# Editing a nanobody against a YezG family immunity protein

The target is a YezG family immunity protein from Paenibacillus, possibly a single domain of it: MPRGKTEELYQLIGNKLIGIIPDEWREIYLYAEILPSSRIIYFYFESTTKKELIYSHSIPDIYGVDELIYDRLCEELQAYFVELNKESRGASDDNWTNLTMYLDSSGKFSIDYNYDEVVYNPSEQRTIWKYKVLGLLPKEEFLQEYLDEYLKQ

The starting nanobody, numbered sequentially like the target: QVQLVETGGGLVQAGGSLRLSCAASGRTESILAMAWFRQAPGTEREFVALITRYGLTFYADSVKGRFVISRDNDKNMAYLQMNSLKSEDTAIYYCGARSLGVLGDPENPEGIAYWGQGTQVTVSS

Predicted structure:
Amino acid sequence: MPRGKTEELYQLIGNKLIGIIPDEWREIYLYAEILPSSRIIYFYFESTTKKELIYSHSIPDIYGVDELIYDRLCEELQAYFVELNKESRGASDDNWTNLTMYLDSSGKFSIDYNYDEVVYNPSEQRTIWKYKVLGLLPKEEFLQEYLDEYLKQ
Amino acid sequence: QVQLVETGGGLVQAGGSLRLSCAASGRTESILAMAWFRQAPGTEREFVALITRYGLTFYADSVKGRFVISRDNDKNMAYLQMNSLKSEDTAIYYCGARSLGVLGDPENPEGIAYWGQGTQVTVSS
Repeated sequence: MPRGKTEELYQLIGNKLIGIIPDEWREIYLYAEILPSSRIIYFYFESTTKKELIYSHSIPDIYGVDELIYDRLCEELQAYFVELNKESRGASDDNWTNLTMYLDSSGKFSIDYNYDEVVYNPSEQRTIWKYKVLGLLPKEEFLQEYLDEYLKQ
Repeated sequence: QVQLVETGGGLVQAGGSLRLSCAASGRTESILAMAWFRQAPGTEREFVALITRYGLTFYADSVKGRFVISRDNDKNMAYLQMNSLKSEDTAIYYCGARSLGVLGDPENPEGIAYWGQGTQVTVSS
């Protein structure tokens, strides 16, 4: 059923995140960007064992897990968001360009879809997203310049 | 190390119900999730259900709506309530545990760090 596909994808995404995170977590904050020429997926999770937010792509270094397995799981997660984007296409062919997904350890989740054009490069976009979603300030000067320019608007 | 012991298997009529239990002991603080898998003769071990420490659940499509996984963290127990049983549910049911530091899909047996010995479920008629 077409209506059931979106709910199925949400379950597949949640299941995949369980497999990607080799730790106990309380909350996940995920960014997905699906454009014709690019796909970018990353997340942060609140580790209960380490008591800190952990960037998803730091998992291989922090936990010492196999990078090839990690990369495969990430590619499969990306594929689910590509499918979600296809299922979301509107009647006039408009669609979200990026989203933020929140998932807590009890299974409560929400998704904020954004239909605006993505105008920032990936590093700039992530810097802005981390500020808006996580309340984090960049440590490096060139990233701080991205945030400063955004905030002038 | 973690030890897992299943109980509750047996013979039941089609349409009936059965409840499996899995007791965990040892270094249970390292357990991220508890799961049930099953294996019929001549097949590979297949995923049935998983529950995280905070109660988030996942099910195989073949059991969704009929089986309910639960856990009691204080007692280090996981349970599988199996309703509306069918002959194709006949299998050895294994309790499994995912631990800290392990990657892999919940549906993949390779993502399970510890296994129990299994308990037989037979659905007749």

All structures and outcomes here come from computed predictions, not from measurements of binding.

1. The first edit is L56M, in CDR2, where the leucine rests against the target's Gly107. It seems from the prediction that this edit is favorable to binding, and the variant becomes the template. Met56 keeps Gly107 and also reaches Trp25, Ser105 and Ser106. The longer, flexible side chain probably fits this patch more fully, enough to offset a lost hydrogen bond between the binder's Lys64 and the target's Gln11.

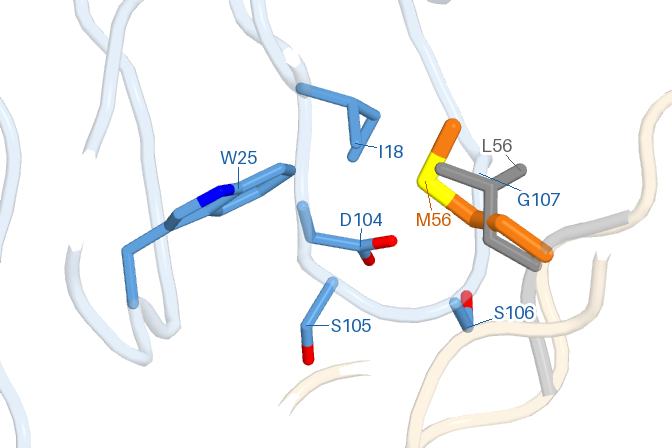
L56M, with the old side chain in gray, the new one in orange and target residues, including Trp25, Ser105, Ser106 and Gly107, in blue. Dashes in these pictures mark polar contacts in a single prediction; the text counts only contacts that most of the models share.

2. D105W replaces a CDR3 aspartate that forms a salt bridge with the target's Lys16 and sits near the like-charged Glu76. Judged against the template, it confers greatly diminished predicted binding. No reliable pose emerges, but tryptophan cannot make the salt bridge and may also be too bulky here.

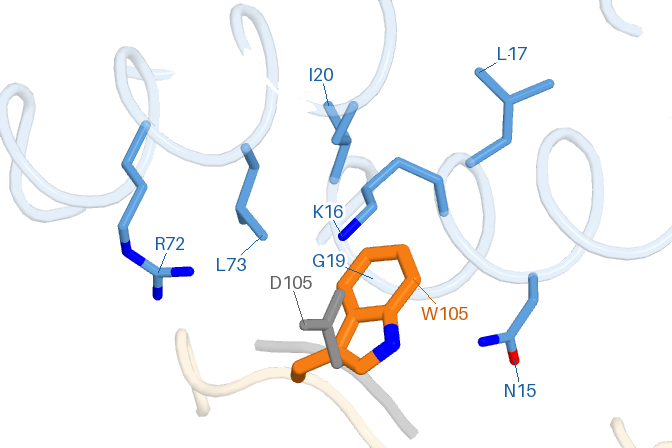
D105W, overlaid on the template's pose, near the target's Lys16, Arg72 and Leu73.

3. G101V adds a branched side chain to a CDR3 glycine whose backbone hydrogen-bonds to that of the target's Pro22. After this edit, the binder is expected to hold on far more loosely than the template does. The model cannot place it with confidence. Valine may crowd the close approach of the two backbones, or restrict a conformation that glycine allows.

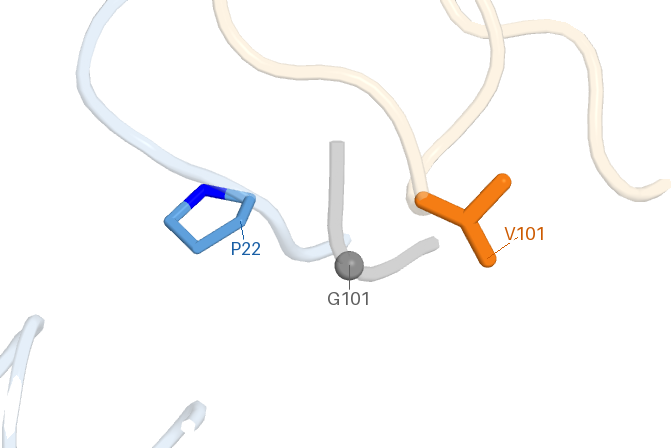
G101V beside the target's Pro22.

4. F58T removes a CDR2 ring that lies on Gly14, Asn15 and Ile18 of a target helix. The computed effect on binding is essentially nil, and the template stays. Thr58 touches only Asn15 but hydrogen-bonds to it, so a polar contact apparently makes up for the lost packing.

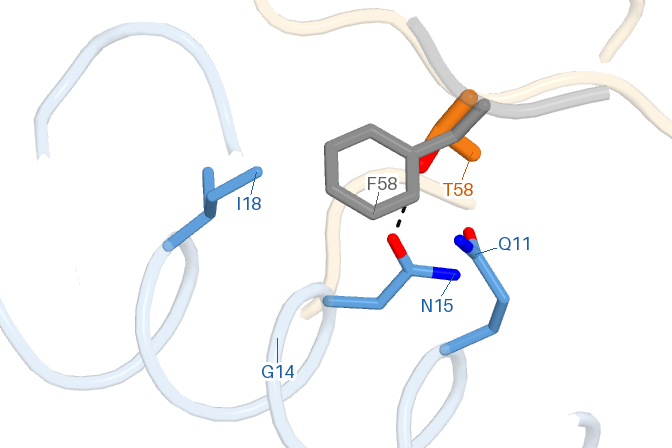
F58T with the target's Gln11, Gly14, Asn15 and Ile18.

5. G101S puts a smaller side chain on the glycine that pairs with the target's Pro22. In the template, this edit appears unfavorable to predicted binding, though less so than valine. Ser101 retains the backbone hydrogen bond, so the contacts do not explain the loss. The order glycine, serine, valine suggests a need for little bulk or for backbone freedom.

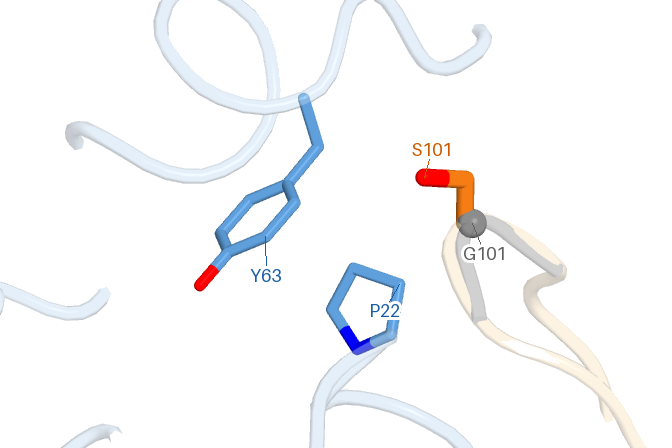
G101S with the target's Pro22 and Tyr63.

6. M56N changes the methionine that covers the target's Trp25 and Ser105 through Gly107. Compared with the template, it gives much weaker modelled binding. There is no dependable pose to inspect. Since leucine is tolerated and methionine preferred, the site likely wants a nonpolar side chain with reach, and asparagine is short and polar.

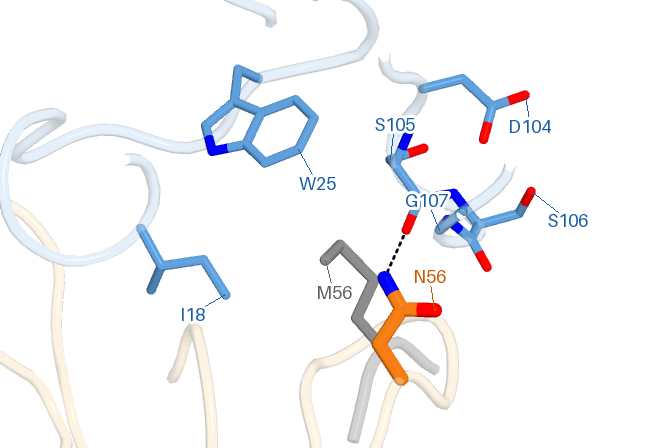
M56N with the target's Ile18, Trp25 and Asp104 through Gly107.

7. L32E/P106I alters a CDR1 leucine lying against the target's Asp23 and Glu24, and a CDR3 proline lying against Asn15 and Ile18. With both edits, the binder is predicted to grip more loosely than the template. Ile106 keeps the proline's partners, but Glu32 only grazes the target. The binder's Tyr54 loses its hold on Glu24, while its Leu100 gains contact there. An acid next to an acidic loop is a plausible cause, as is the loss of proline's rigidity, and the pair cannot be separated.

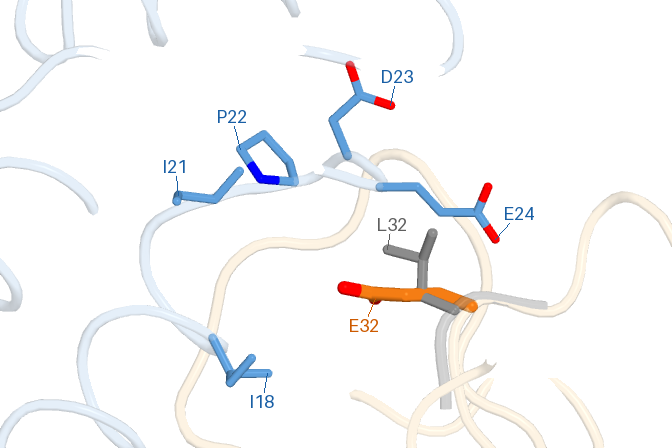
L32E with the target's Ile18 and Ile21 through Glu24.

8. F58Y/L100M changes the ring on the target's Gly14, Asn15 and Ile18, together with a CDR3 leucine that touches Asp23. The predicted effect on binding is unfavorable. Tyr58 keeps the ring's contacts, adds Gln11 and hydrogen-bonds to the Asn15 backbone, while Met100 leaves Asp23 for Thr49. The added contacts do not translate into a better design, and either edit could be responsible.

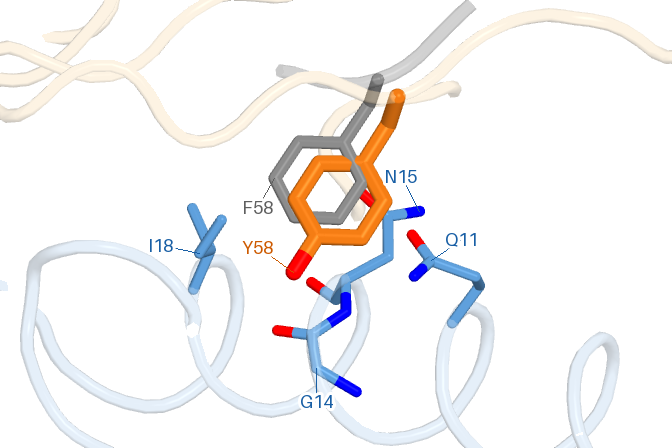
F58Y with the target's Gln11, Gly14, Asn15 and Ile18.

9. L103I alters the CDR3 leucine seated among the target's Ile20, Pro22, Val65, Ile69, Tyr70 and Leu73. It seems that this edit is strongly favorable to modelled binding, and the variant becomes the template. Ile103 touches the same residues, and the binder's Pro106 now also meets the target's Gly19. So small a change in contacts hardly explains the gain. Branching nearer the backbone may suit the shape of this hydrophobic pocket or steady the loop.

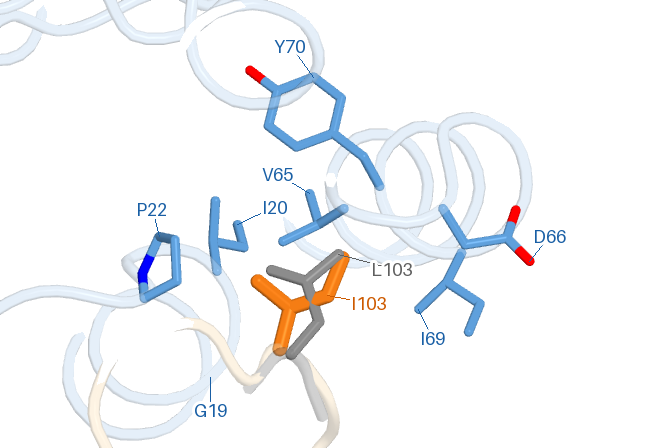
L103I among the target's Ile20, Pro22, Val65, Ile69 and Tyr70.

10. G104L replaces the neighboring glycine, which makes a backbone hydrogen bond with the target's Gly19. Judged against the template, it confers sharply reduced predicted binding. The complex has no trustworthy pose. Where glycine meets glycine the chains can come very close, probably leaving no room for leucine.

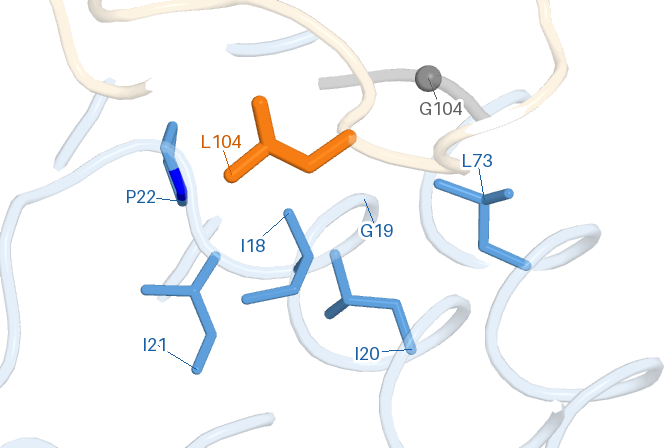
G104L, overlaid on the template's pose, near the target's Ile18 through Pro22 and Leu73.

11. D105L removes the aspartate that, in the current template, forms salt bridges with the target's Lys16 and Arg72. After this edit, the binder is expected to hold on much less tightly. Leu105 packs against Lys16 and Leu73 instead. Elsewhere, the binder's Arg98 gains a hydrogen bond to the Gly19 backbone, and its Thr52 loses the target's Ile18. Taken with the tryptophan result, this suggests that the negative charge matters, despite the nearby Glu76.

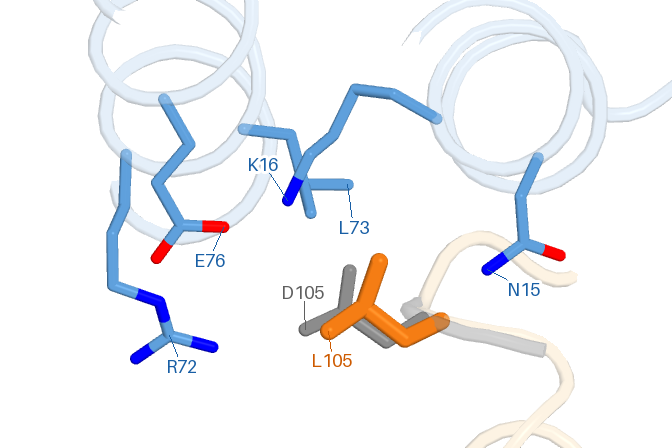
D105L with the target's Lys16, Arg72, Leu73 and Glu76.

12. L100K/G111F changes two CDR3 residues, the leucine on the target's Asp23 and a glycine with no steady target contact. The computed effect on binding is favorable, and both edits enter the template. Lys100 packs against Glu24 and forms a salt bridge with it, while Phe111 reaches Ile69 at the edge of the hydrophobic pocket. Each makes chemical sense, but neither is tested alone, so the credit belongs to the pair.

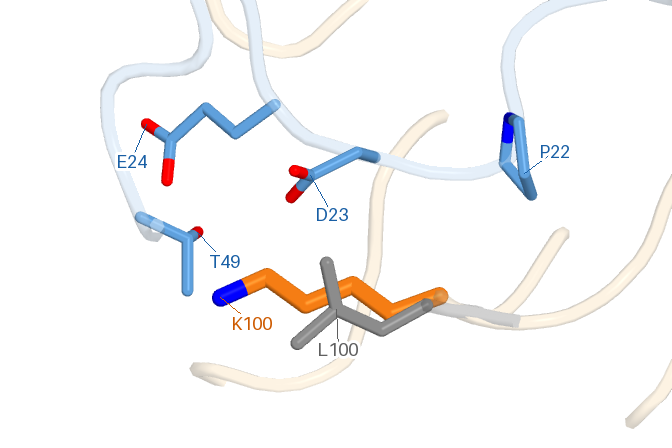
L100K with the target's Pro22, Asp23, Glu24 and Thr49.

13. E29D/A33D changes two CDR1 residues, neither in steady contact with the target. Placed in the template, the pair appears unfavorable to predicted binding. Asp29 just brushes the target's Glu24 and Asp33 its Ile18, while the binder's Arg98 gains hydrogen bonds to the backbones of Ile18 and Ile21. Neither aspartate finds a positive partner on the target, though this variant alone cannot assign the loss.

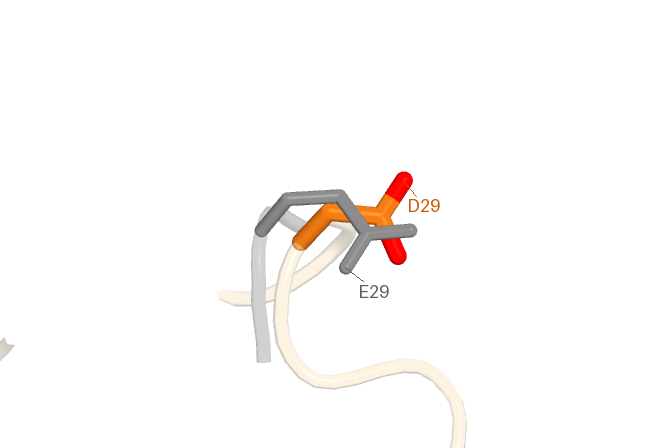
E29D, with no target residue close enough to be drawn.

14. A33D now comes alone, at the alanine that has no lasting target contact. Relative to the template, it confers diminished modelled binding. Asp33 again skims the target's Ile18, and the binder's Arg98 hydrogen-bonds to that residue's backbone. This edit could thus account for the previous loss, perhaps because a charge beside a nonpolar residue is costly to shield from water.

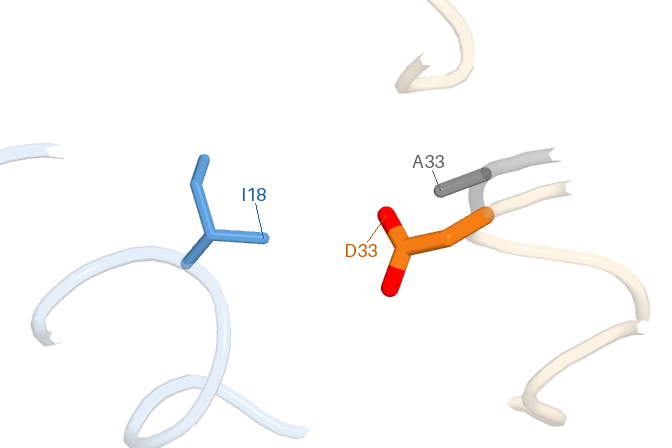
A33D beside the target's Ile18.

15. L32N replaces the leucine that lies along the target's Pro22, Asp23 and Glu24. With this edit, the binder is predicted to hold on far more loosely than the template does. Asn32 makes only glancing contact with Asp23 and Glu24, and the binder's Asp105 loses its salt bridge to Arg72. Asparagine is uncharged, yet it gives up the packing as glutamate did, so leucine's nonpolar bulk is probably what counts.

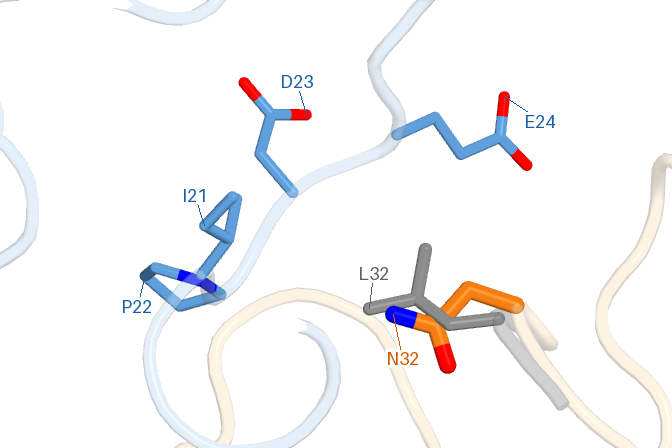
L32N with the target's Ile21 through Glu24.

16. I103L restores leucine where isoleucine fills the pocket lined by the target's Ile20, Pro22, Val65, Ile69, Tyr70 and Leu73. The predicted effect on binding is unfavorable. Leu103 misses Pro22 and the binder's Phe111 comes off Ile69, although its Arg98 gains a hydrogen bond to the Gly19 backbone. Isoleucine is therefore preferred in two different backgrounds, which supports a better fit of shape.

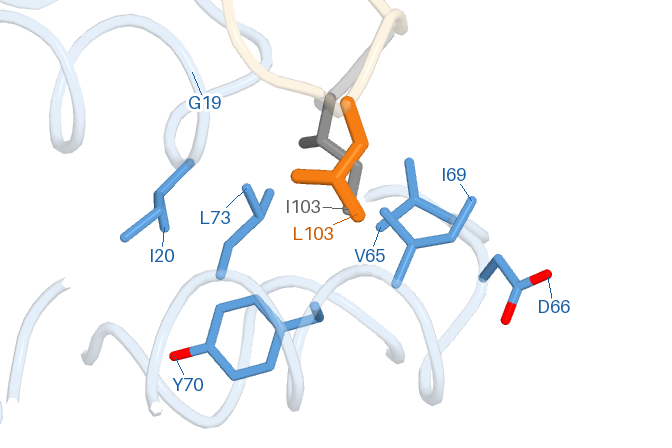
I103L among the target's Ile20, Val65, Ile69, Tyr70 and Leu73.

17. Y54F/P106E changes a CDR2 tyrosine that hydrogen-bonds to the target's Glu24 and touches Ser105, along with the proline on Asn15, Ile18 and Gly19. It seems from the prediction that the pair is highly unfavorable to binding. No convincing pose is found. Phenylalanine lacks the hydroxyl for Glu24, and glutamate brings charge and flexibility next to Ile18, so either or both could be the cause.

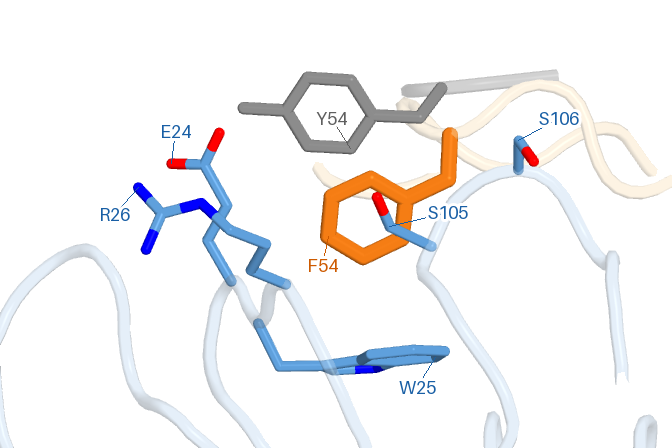
Y54F, overlaid on the template's pose, near the target's Glu24, Trp25, Arg26, Ser105 and Ser106.

The best design overall is variant 12, which carries L56M/L100K/L103I/G111F. Its interface is modelled with confidence, and it is predicted to bind far better than the starting nanobody.

Its sequence is: QVQLVETGGGLVQAGGSLRLSCAASGRTESILAMAWFRQAPGTEREFVALITRYGMTFYADSVKGRFVISRDNDKNMAYLQMNSLKSEDTAIYYCGARSKGVIGDPENPEFIAYWGQGTQVTVSS

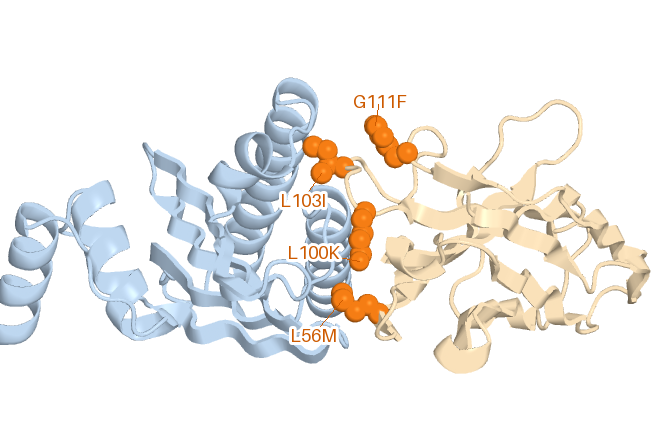
The final complex, with the target in pale blue, the binder in pale orange and the side chains that differ from the start as orange spheres.

The predictions favor a binder whose CDR3 fits closely against this target. That means isoleucine at binder position 103 for the hydrophobic pocket, glycines at 101 and 104 for backbone bonds to the target's Pro22 and Gly19, and aspartate at 105 for its Lys16 and Arg72. Outside CDR3, they favor nonpolar packing from the binder's Leu32 along the target's Pro22 to Glu24 loop, and from its Met56 by the target's Trp25.

The target's Glu24 is met by the binder's Arg53, Tyr54 and Lys100. Arg53 is never varied, Lys100 is supported only together with Phe111, and the case for keeping Tyr54 and Pro106 rests on paired edits. Binder position 58 is more forgiving and accepts phenylalanine or threonine. The predictions argue against side chains at 101 or 104, hydrophobic replacements for Asp105, short polar residues at 32 or 56, and aspartate at 33.